The target is the bacterial small ribosomal subunit protein bS16.

Target sequence: MAVRIRLTRMGRKKKPFYRIVVADSEAKRDGRFLEVVGTYDPMQNPAAVNIKQDRVADWLAKGAKPTDTVRSLLKGAQAQPAAAAE

Starting antibody Fv, numbered sequentially along each chain: VH: QVQLVQSGAEVKKPGASVKVSCKASGYTFNLYWMNWMRQAPGQGLEWMGWILPGPGTTTYADKFQGRVTFTLDTSISTAYMELSRLRSDDTAVYYCARKFIDEDEGEDDKWGQGTLVTVSS VL: DVVMTQSPLSLPVTLGQPASISCRSSQSLLDLDGYTRLHWYLQKPGQSPQLLIYLASNRYWGVPDRFSGSGSGTDFTLKISRVEAEDVGVYYCMQDFQLPYTFGQGTKLEIK

In silico complex, binder last:
């Protein structure tokens, strides 16, 4: 049983907003997921990508497999400074 | 309606660079990958890579790594492909095509009309 | 890289007769989510490619029902139940299972 990291849509057609979720690959799209690990808002300028880096790293270490889109979102987030509580 | 309109044909000499534009309209630009393909005369299709508009993250097929650059201008919903150090075997029609970021949906793949790039001495 | 091999490369067909195009991948295209990442495109003369079949067997919006796709694993087939003049062009299979995405060599369908 494979664990995926993928997008799910939260918003509506004219104002889409996405969660980045960890889910069982056999789970229904609109069904159960294991954890929300980020968000993607394509409607902002620039588009907003927020990643819970530590949670993603933990899931990747456990063998979770991101989709190609999520992999690119994760790559982009790593090129930016992490949001610091400074 | 969804459209991808590419820049016009170009004739280049070996060693030069070319920059092809792809202007999108009728959809939310950041929701779709922009793929680039090419097709040499009388040949099949070849995937060159893609760019994700949100983070601007690029992936290039190994064959083109180091020679191709994808960029975006999101303010005008336009993608660009620049190929440098052109050779005669780069003569091809270059296509942009969108791909929905949620890959389990079955709605995709509007292609631009193609841009002929001819590289000749 | 996943190699996509089409046959035949040239397919002359009489109008109104069926046509069948084969595509074979060098590895399984079944992803972790149970989707078969194989797609079929038609490039009509002088046009850019257009999507016909996605995820092996689903007709894209507006594609006539005389087109059907089948197969799983490594062997796939596109069928046209009755060929019409508008079906002329080059048919490509394509995989987006893994990078780099790759196309078959194309099958040129012609009316004889």
């Amino acid at each position: 049983m494979a664990v995926r990291i993928r997008l799910t849509r939260m918003g509506r057609k004219k104002k889409p907003f996405y969660r980045i979720v960890v889910a069982d690959s056999e789970a229904k799209r609109d069904g159960r997921f294991l954890e929300v690990v980020g968000t993607y808002d394509p409607m902002q300028n620039p588009a907003a990508v927020n990643i819970k880096q530590d949670r993603v790293a933990d899931w990747l270490a456990k063998g979770a497999k991101p989709t190609d889109t999520v992999r690119s979102l994760l790559k982009g987030a790593q090129a930016q400074p992490a949001a610091a509580a400074e | 309606q969804v459209q991808l309109v590419q820049s016009g044909a170009e004739v280049k000499k070996p060693g030069a660079s070319v920059k092809v534009s792809c202007k999108a309209s009728g959809y939310t630009f950041n929701l779709y990958w922009m793929n680039w393909m090419r097709q040499a005369p009388g040949q099949g299709l070849e995937w060159m890579g893609w760019i994700l508009p949100g983070p601007g993250t690029t992936t290039y097929a190994d064959k083109f790594q180091g020679r191709v650059t994808f960029t975006l201008d999101t303010s005008i919903s336009t993608a660009y492909m620049e190929l440098s150090r052109l050779r005669s075997d780069d003569t091809a029609v270059y296509y942009c095509a969108r791909k929905f970021i949620d890959e389990d949906e079955g709605e995709d793949d509007k292609w631009g009309q193609g841009t002929l790039v001819t590289v000749s001495s | 890289d996943v190699v996509m091999t089409q046959s035949p490369l040239s397919l002359p067909v009489t109008l109104g007769q069926p046509a069948s195009i084969s595509c074979r991948s060098s590895q399984s295209l079944l992803d972790l989510d149970g989707y078969t990442r194989l797609h079929w495109y038609l490039q009509k003369p002088g046009q850019s490619p257009q999507l016909l079949i996605y995820l092996a067997s689903n007709r894209y919006w507006g594609v006539p029902d005389r087109f059907s796709g089948s197969g799983s694993g490594t062997d796939f087939t596109l069928k046209i139940s009755r060929v019409e003049a508008e079906d002329v062009g080059v048919y490509y299979c394509m995989q987006d299972f893994q990078l780099p995405y790759t196309f078959g060599q194309g099958t040129k369908l012609e009316i004889k």

All the structures and effects on binding described here are computed predictions, not laboratory measurements.

In step 1, the heavy-chain E103D variant shows essentially unchanged predicted binding. Glu103, in CDR-H3, sits near the like-charged target Asp68. The shorter aspartate eases that encounter but only grazes target Thr67, Asp68 and Thr69. The starting design remains the parent, the design on which the next substitution is made.

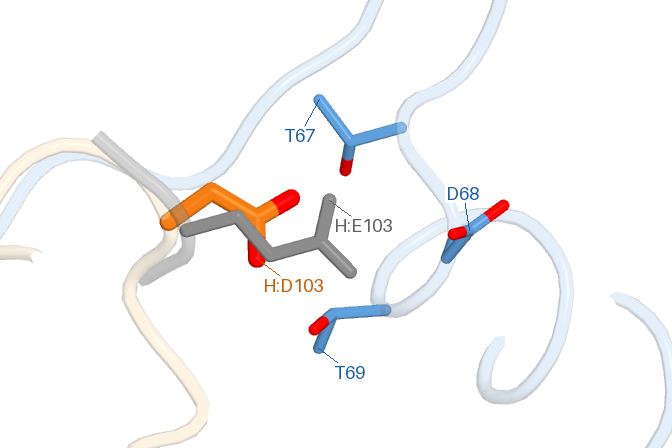
Heavy-chain E103D beside target Thr67, Asp68 and Thr69, with the old side chain gray, the new one orange and target residues blue. Here and below, any dashes link polar atoms that lie close in one sampled model; the text follows the consensus of the predictions, so the two can differ.

Step 2, heavy-chain F100L, leaves the modelled complex about as stable as before. Phe100 in CDR-H3 only brushes target Tyr18, and leucine makes no lasting contact, so the ring seems to contribute little. The substitution is not kept.

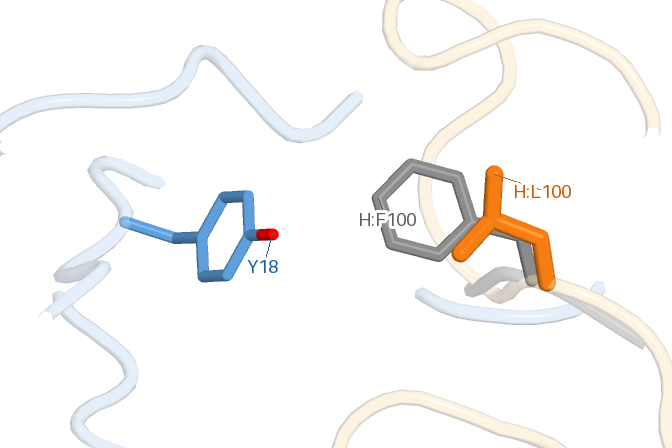
Heavy-chain F100L with target Tyr18.

Engineered into the parent in step 3, heavy-chain D108P tightens predicted binding. Neither residue at this CDR-H3 position holds a contact with the target. Elsewhere, heavy-chain Glu103 settles against target Thr67, heavy-chain Thr57 trades packing for a hydrogen bond at target Ser72, and light-chain Tyr101 loses its bond to target Asp68. Proline restricts the backbone and may steady the loop, though the contacts do not establish this. The variant becomes the parent.

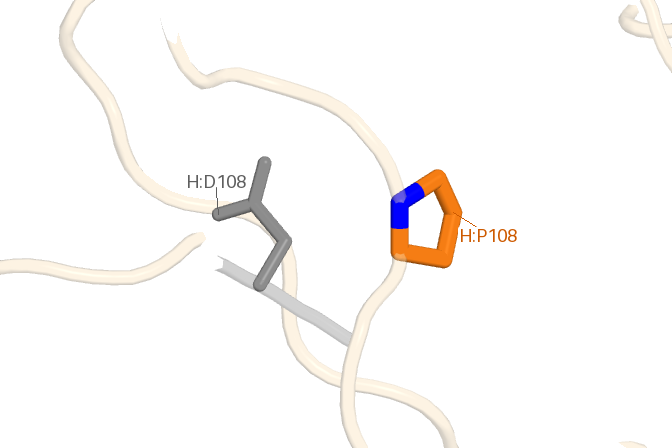
Heavy-chain D108P, with the old binder laid onto the new pose and no target residue close enough to draw.

In step 4, the heavy-chain L52I variant shows greatly reduced predicted binding and is dropped. Leu52 in CDR-H2 rests against target Leu73, whereas the variant cannot be placed reliably on the target. Isoleucine branches closer to the backbone and may fit poorly, but without a dependable pose that is conjecture.

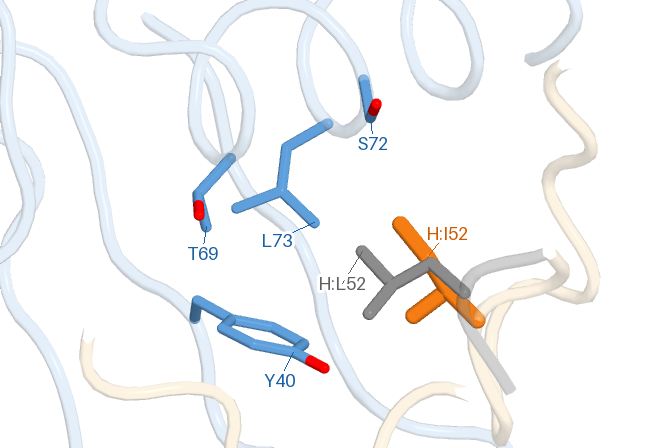
Heavy-chain L52I with target Tyr40, Thr69, Ser72 and Leu73.

Step 5 repeats heavy-chain E103D, which now destabilizes the modelled complex. Aspartate keeps the packing against target Thr67 and adds hydrogen bonds to Thr67 and Thr69, while heavy-chain Thr57 loses a bond to target Ser72. These changes do not clearly explain the decline, but they show that new hydrogen bonds need not improve a design. The parent stays.

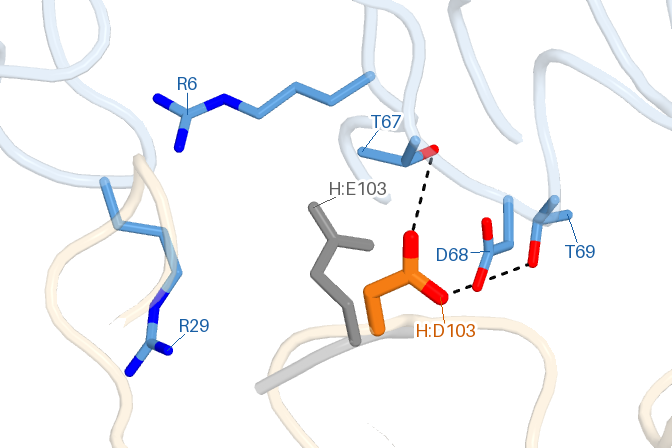
Heavy-chain E103D with target Arg6, Arg29, Thr67, Asp68 and Thr69.

Introduced in step 6, heavy-chain W33F is predicted to tighten binding. Trp33 in CDR-H1 lies against Thr69 and Ser72 on a target helix and hydrogen-bonds to Thr69. Phenylalanine gives up the bond but keeps the packing, which suggests that a smaller aromatic ring suits this surface. W33F is carried forward with D108P.

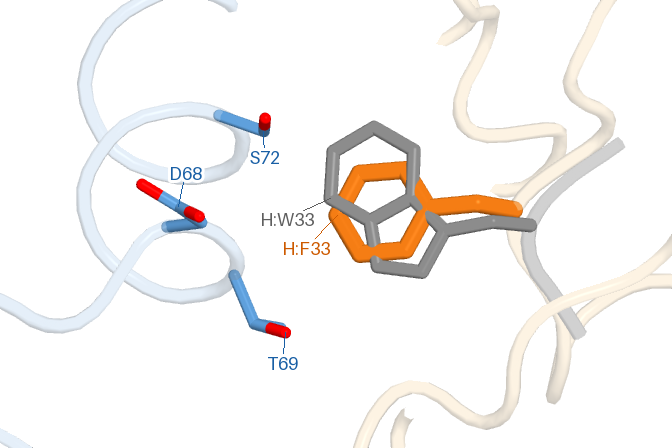
Heavy-chain W33F with target Asp68, Thr69 and Ser72.

In step 7, the light-chain D96N variant shows about the same computed binding and is not kept. Neither side chain at this CDR-L3 position engages the target. Light-chain Asp33 loses its salt bridges to target Arg4 and Arg6, while light-chain Asp31 gains one to Arg4, perhaps in compensation.

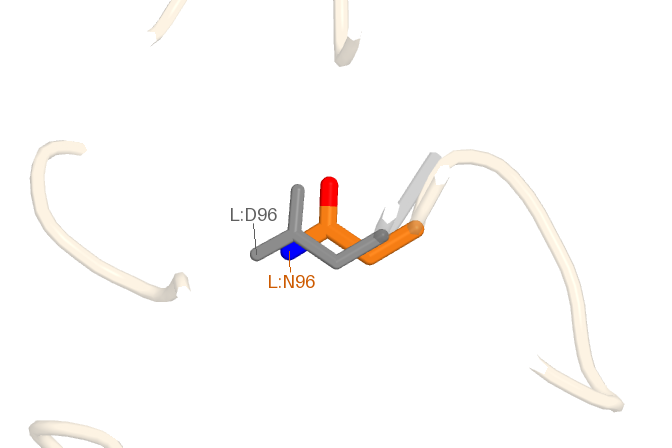
Light-chain D96N, with no target residue close enough to draw.

Step 8, heavy-chain F33L, destabilizes the predicted complex. Leucine only skims target Thr69 and Ser72, where phenylalanine packs, and heavy-chain Asn30 loses its backbone hydrogen bond to target Tyr40. New contacts elsewhere do not make up the difference. A flat ring probably covers the helix better, and the parent retains Phe33.

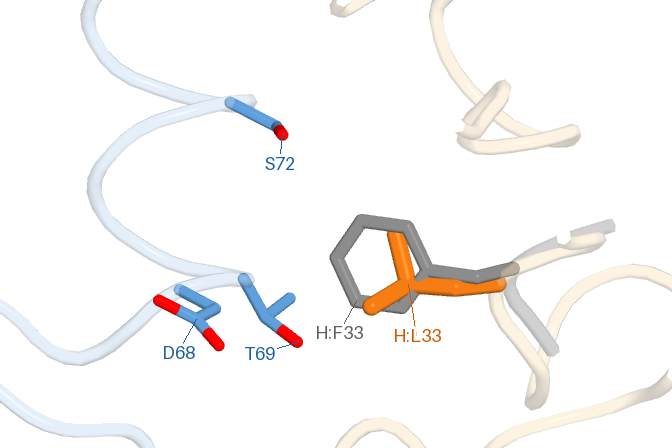
Heavy-chain F33L with target Asp68, Thr69 and Ser72.

Placed in the parent in step 9, heavy-chain I101N sharply loosens predicted binding. Ile101 in CDR-H3 nestles among target Leu7, Tyr18, Tyr40 and Thr69, and its backbone hydrogen-bonds to Thr69. Asparagine keeps only the Thr69 packing, the pose shifts, and heavy-chain Leu52 leaves target Leu73. A polar amide is probably a poor match for this largely hydrophobic patch, and the variant is dropped.

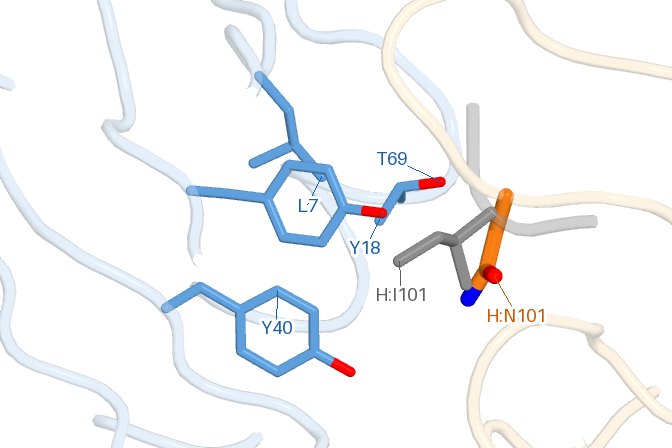
Heavy-chain I101N with target Leu7, Tyr18, Tyr40 and Thr69.

In step 10, the heavy-chain L31I variant shows little change in predicted binding. Leu31 in CDR-H1 touches target Pro16, Tyr18 and Pro42. Isoleucine retains the prolines, so the Tyr18 contact appears dispensable here. The parent keeps leucine.

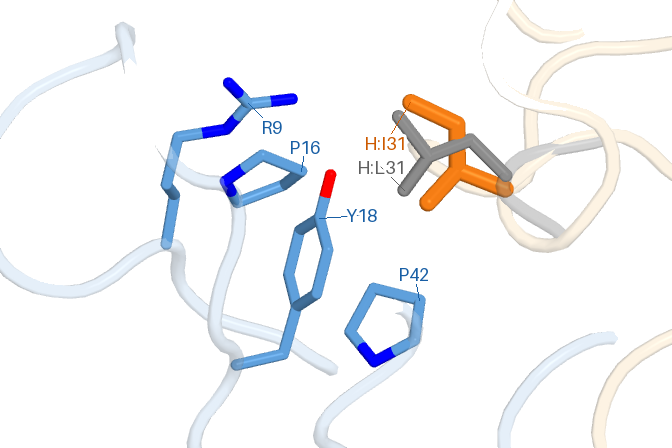
Heavy-chain L31I with target Arg9, Pro16, Tyr18 and Pro42.

Step 11, light-chain D33Y, makes the modelled complex less stable and is set aside. Asp33 in CDR-L1 forms salt bridges with Arg4 and Arg6 on a target strand. Tyrosine lies against both and hydrogen-bonds to Arg6, but has no charge, and light-chain Leu32 loses contact with target Lys65. This basic patch seems to prefer an acidic partner.

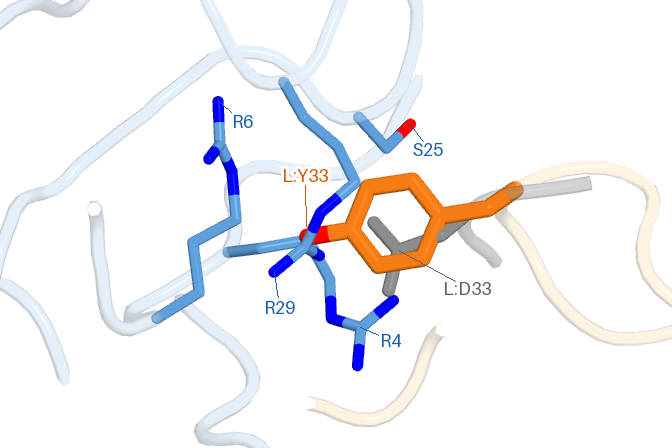
Light-chain D33Y with target Arg4, Arg6, Ser25 and Arg29.

Made together in step 12, heavy-chain N30I and E103S and light-chain Y35W greatly loosen predicted binding. Ile30 touches target Pro42 and Met43 but lacks the hydrogen bonds Asn30 makes to target Tyr40 and Pro42. Ser103 gives up packing against target Thr67 and a bond to the Asp68 backbone. Tyr35 only grazes target Arg29, and tryptophan finds no steady partner. Heavy-chain Ile101 also loses packing against target Leu7 and Thr69. No single substitution can be blamed, and none is kept.

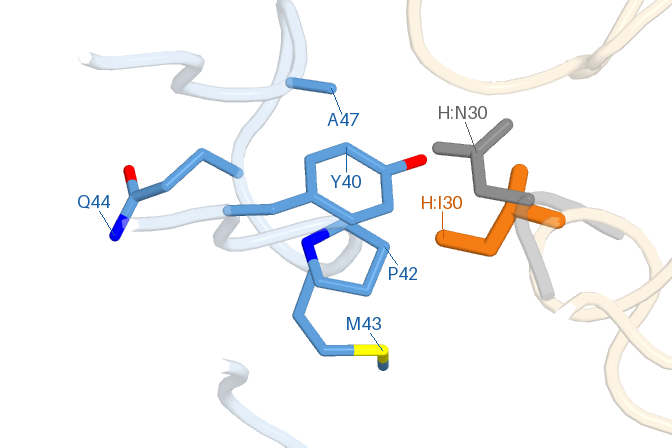
Heavy-chain N30I with target Tyr40, Pro42, Met43, Gln44 and Ala47.

In step 13, the heavy-chain F33I variant shows reduced predicted binding. Isoleucine reaches target Thr69 but loses Ser72, and heavy-chain Pro55 parts from target Leu73. As with leucine, a branched aliphatic side chain seems unable to replace the ring, so Phe33 stays.

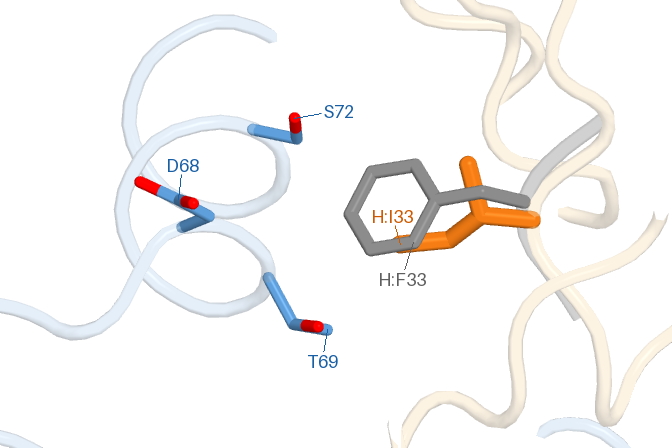
Heavy-chain F33I with target Asp68, Thr69 and Ser72.

Step 14, heavy-chain I101L, leaves the predicted stability of the complex about the same. Leucine loses target Leu7 and Tyr40 but keeps the packing against Tyr18 and Thr69 and the backbone bond to Thr69. Set beside I101N, this suggests that hydrophobic character matters more here than exact shape. The parent is unchanged.

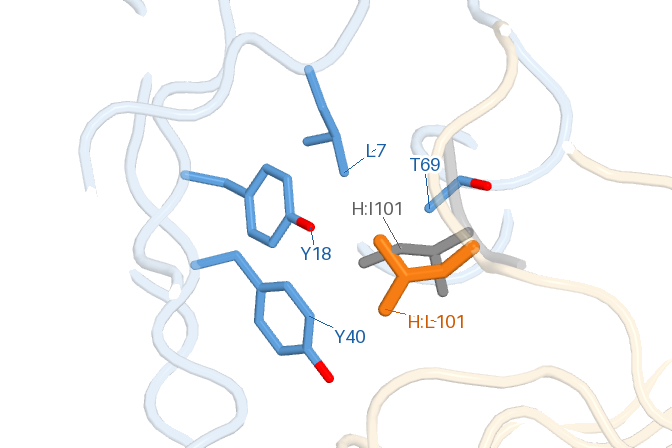
Heavy-chain I101L with target Leu7, Tyr18, Tyr40 and Thr69.

Built into the parent in step 15, heavy-chain F100P and E105D and light-chain D96N tighten predicted binding. Glu105 has no steady contact, whereas Asp105 forms a salt bridge with target Arg4, lies against Thr67 and Asp68, and bonds to the Asp68 backbone despite the like charge. Pro100 loses the faint touch on target Tyr18, and Asn96 stays off the target. The pose shifts: heavy-chain Lys99 pairs with target Asp68, while heavy-chain Ile101 leaves target Leu7 and heavy-chain Asn30 loses its bond to target Tyr40. Asp105 is a tempting explanation, but no variant isolates it. All three substitutions are carried forward.

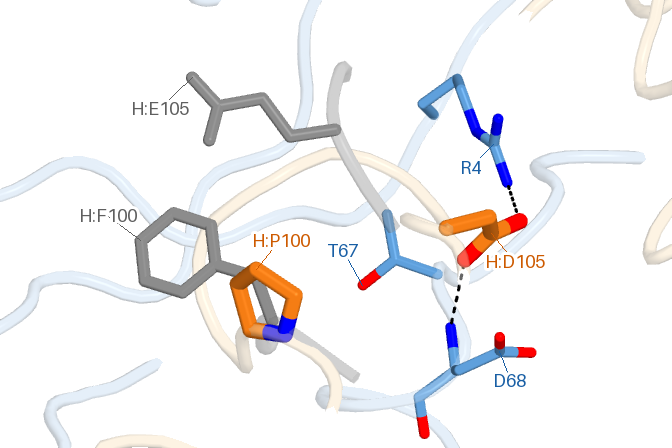
Heavy-chain E105D and F100P with target Arg4, Thr67 and Asp68, the old binder laid onto the new pose.

In step 16, the variant with heavy-chain L52V and D104P and light-chain L32V shows much weaker predicted binding. Leu52 packs against target Ser72 and Leu73, but valine scarcely reaches Ser72. Pro104 loses the aspartate's salt bridge to target Arg6 and its packing against Arg6 and Thr67. Val32 keeps the leucine's contacts and adds packing against target Arg4 and Ser25. The heavy-chain losses are plausible causes, though their effects cannot be separated, and the parent stands.

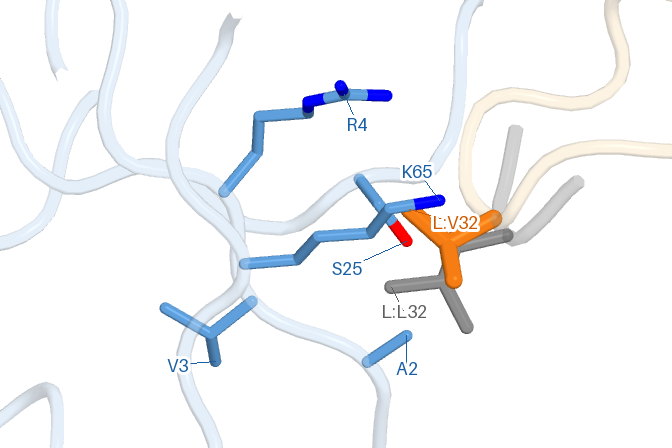
Light-chain L32V with target Ala2, Val3, Arg4, Ser25 and Lys65.

The best design overall is that of step 15, which ranks far above the start in the predictions. It carries heavy-chain W33F, F100P, E105D and D108P and light-chain D96N.

Its sequence: VH: QVQLVQSGAEVKKPGASVKVSCKASGYTFNLYFMNWMRQAPGQGLEWMGWILPGPGTTTYADKFQGRVTFTLDTSISTAYMELSRLRSDDTAVYYCARKPIDEDDGEPDKWGQGTLVTVSS VL: DVVMTQSPLSLPVTLGQPASISCRSSQSLLDLDGYTRLHWYLQKPGQSPQLLIYLASNRYWGVPDRFSGSGSGTDFTLKISRVEAEDVGVYYCMQNFQLPYTFGQGTKLEIK

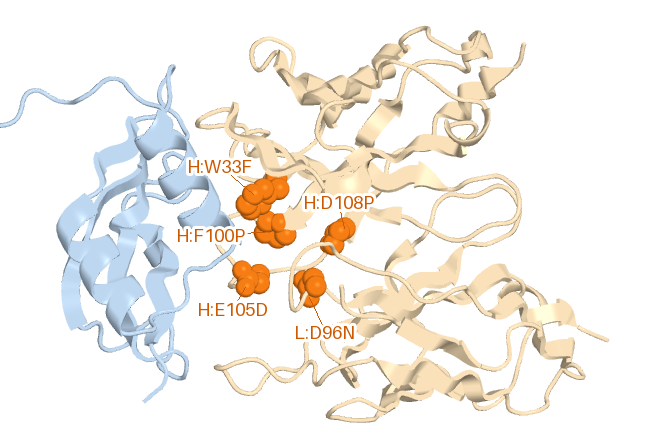
The whole final complex, with the target pale blue, the binder pale orange and side chains that differ from the start as orange spheres.

The predictions favor a binder that covers the target helix around Thr69, Ser72 and Leu73 with an aromatic ring at heavy-chain 33, preferably phenylalanine, and leucine at heavy-chain 52. Heavy-chain 101 is best kept hydrophobic, with its backbone bonded to target Thr69. Beside target Pro42, heavy-chain 31 accepts leucine or isoleucine, and heavy-chain Asn30 seems worth retaining, although it is never varied alone.

They also favor acidic side chains facing target Arg4, Arg6 and Lys65, supplied in the best design by heavy-chain Asp104 and Asp105 and light-chain Asp31, while heavy-chain Lys99 complements target Asp68. Proline at heavy-chain 108 helps without a direct contact. The changes to avoid are leucine or isoleucine at heavy-chain 33, side chains that branch near the backbone at heavy-chain 52, a polar amide at heavy-chain 101, shortening heavy-chain Glu103 once Pro108 is present, and tyrosine in place of light-chain Asp33.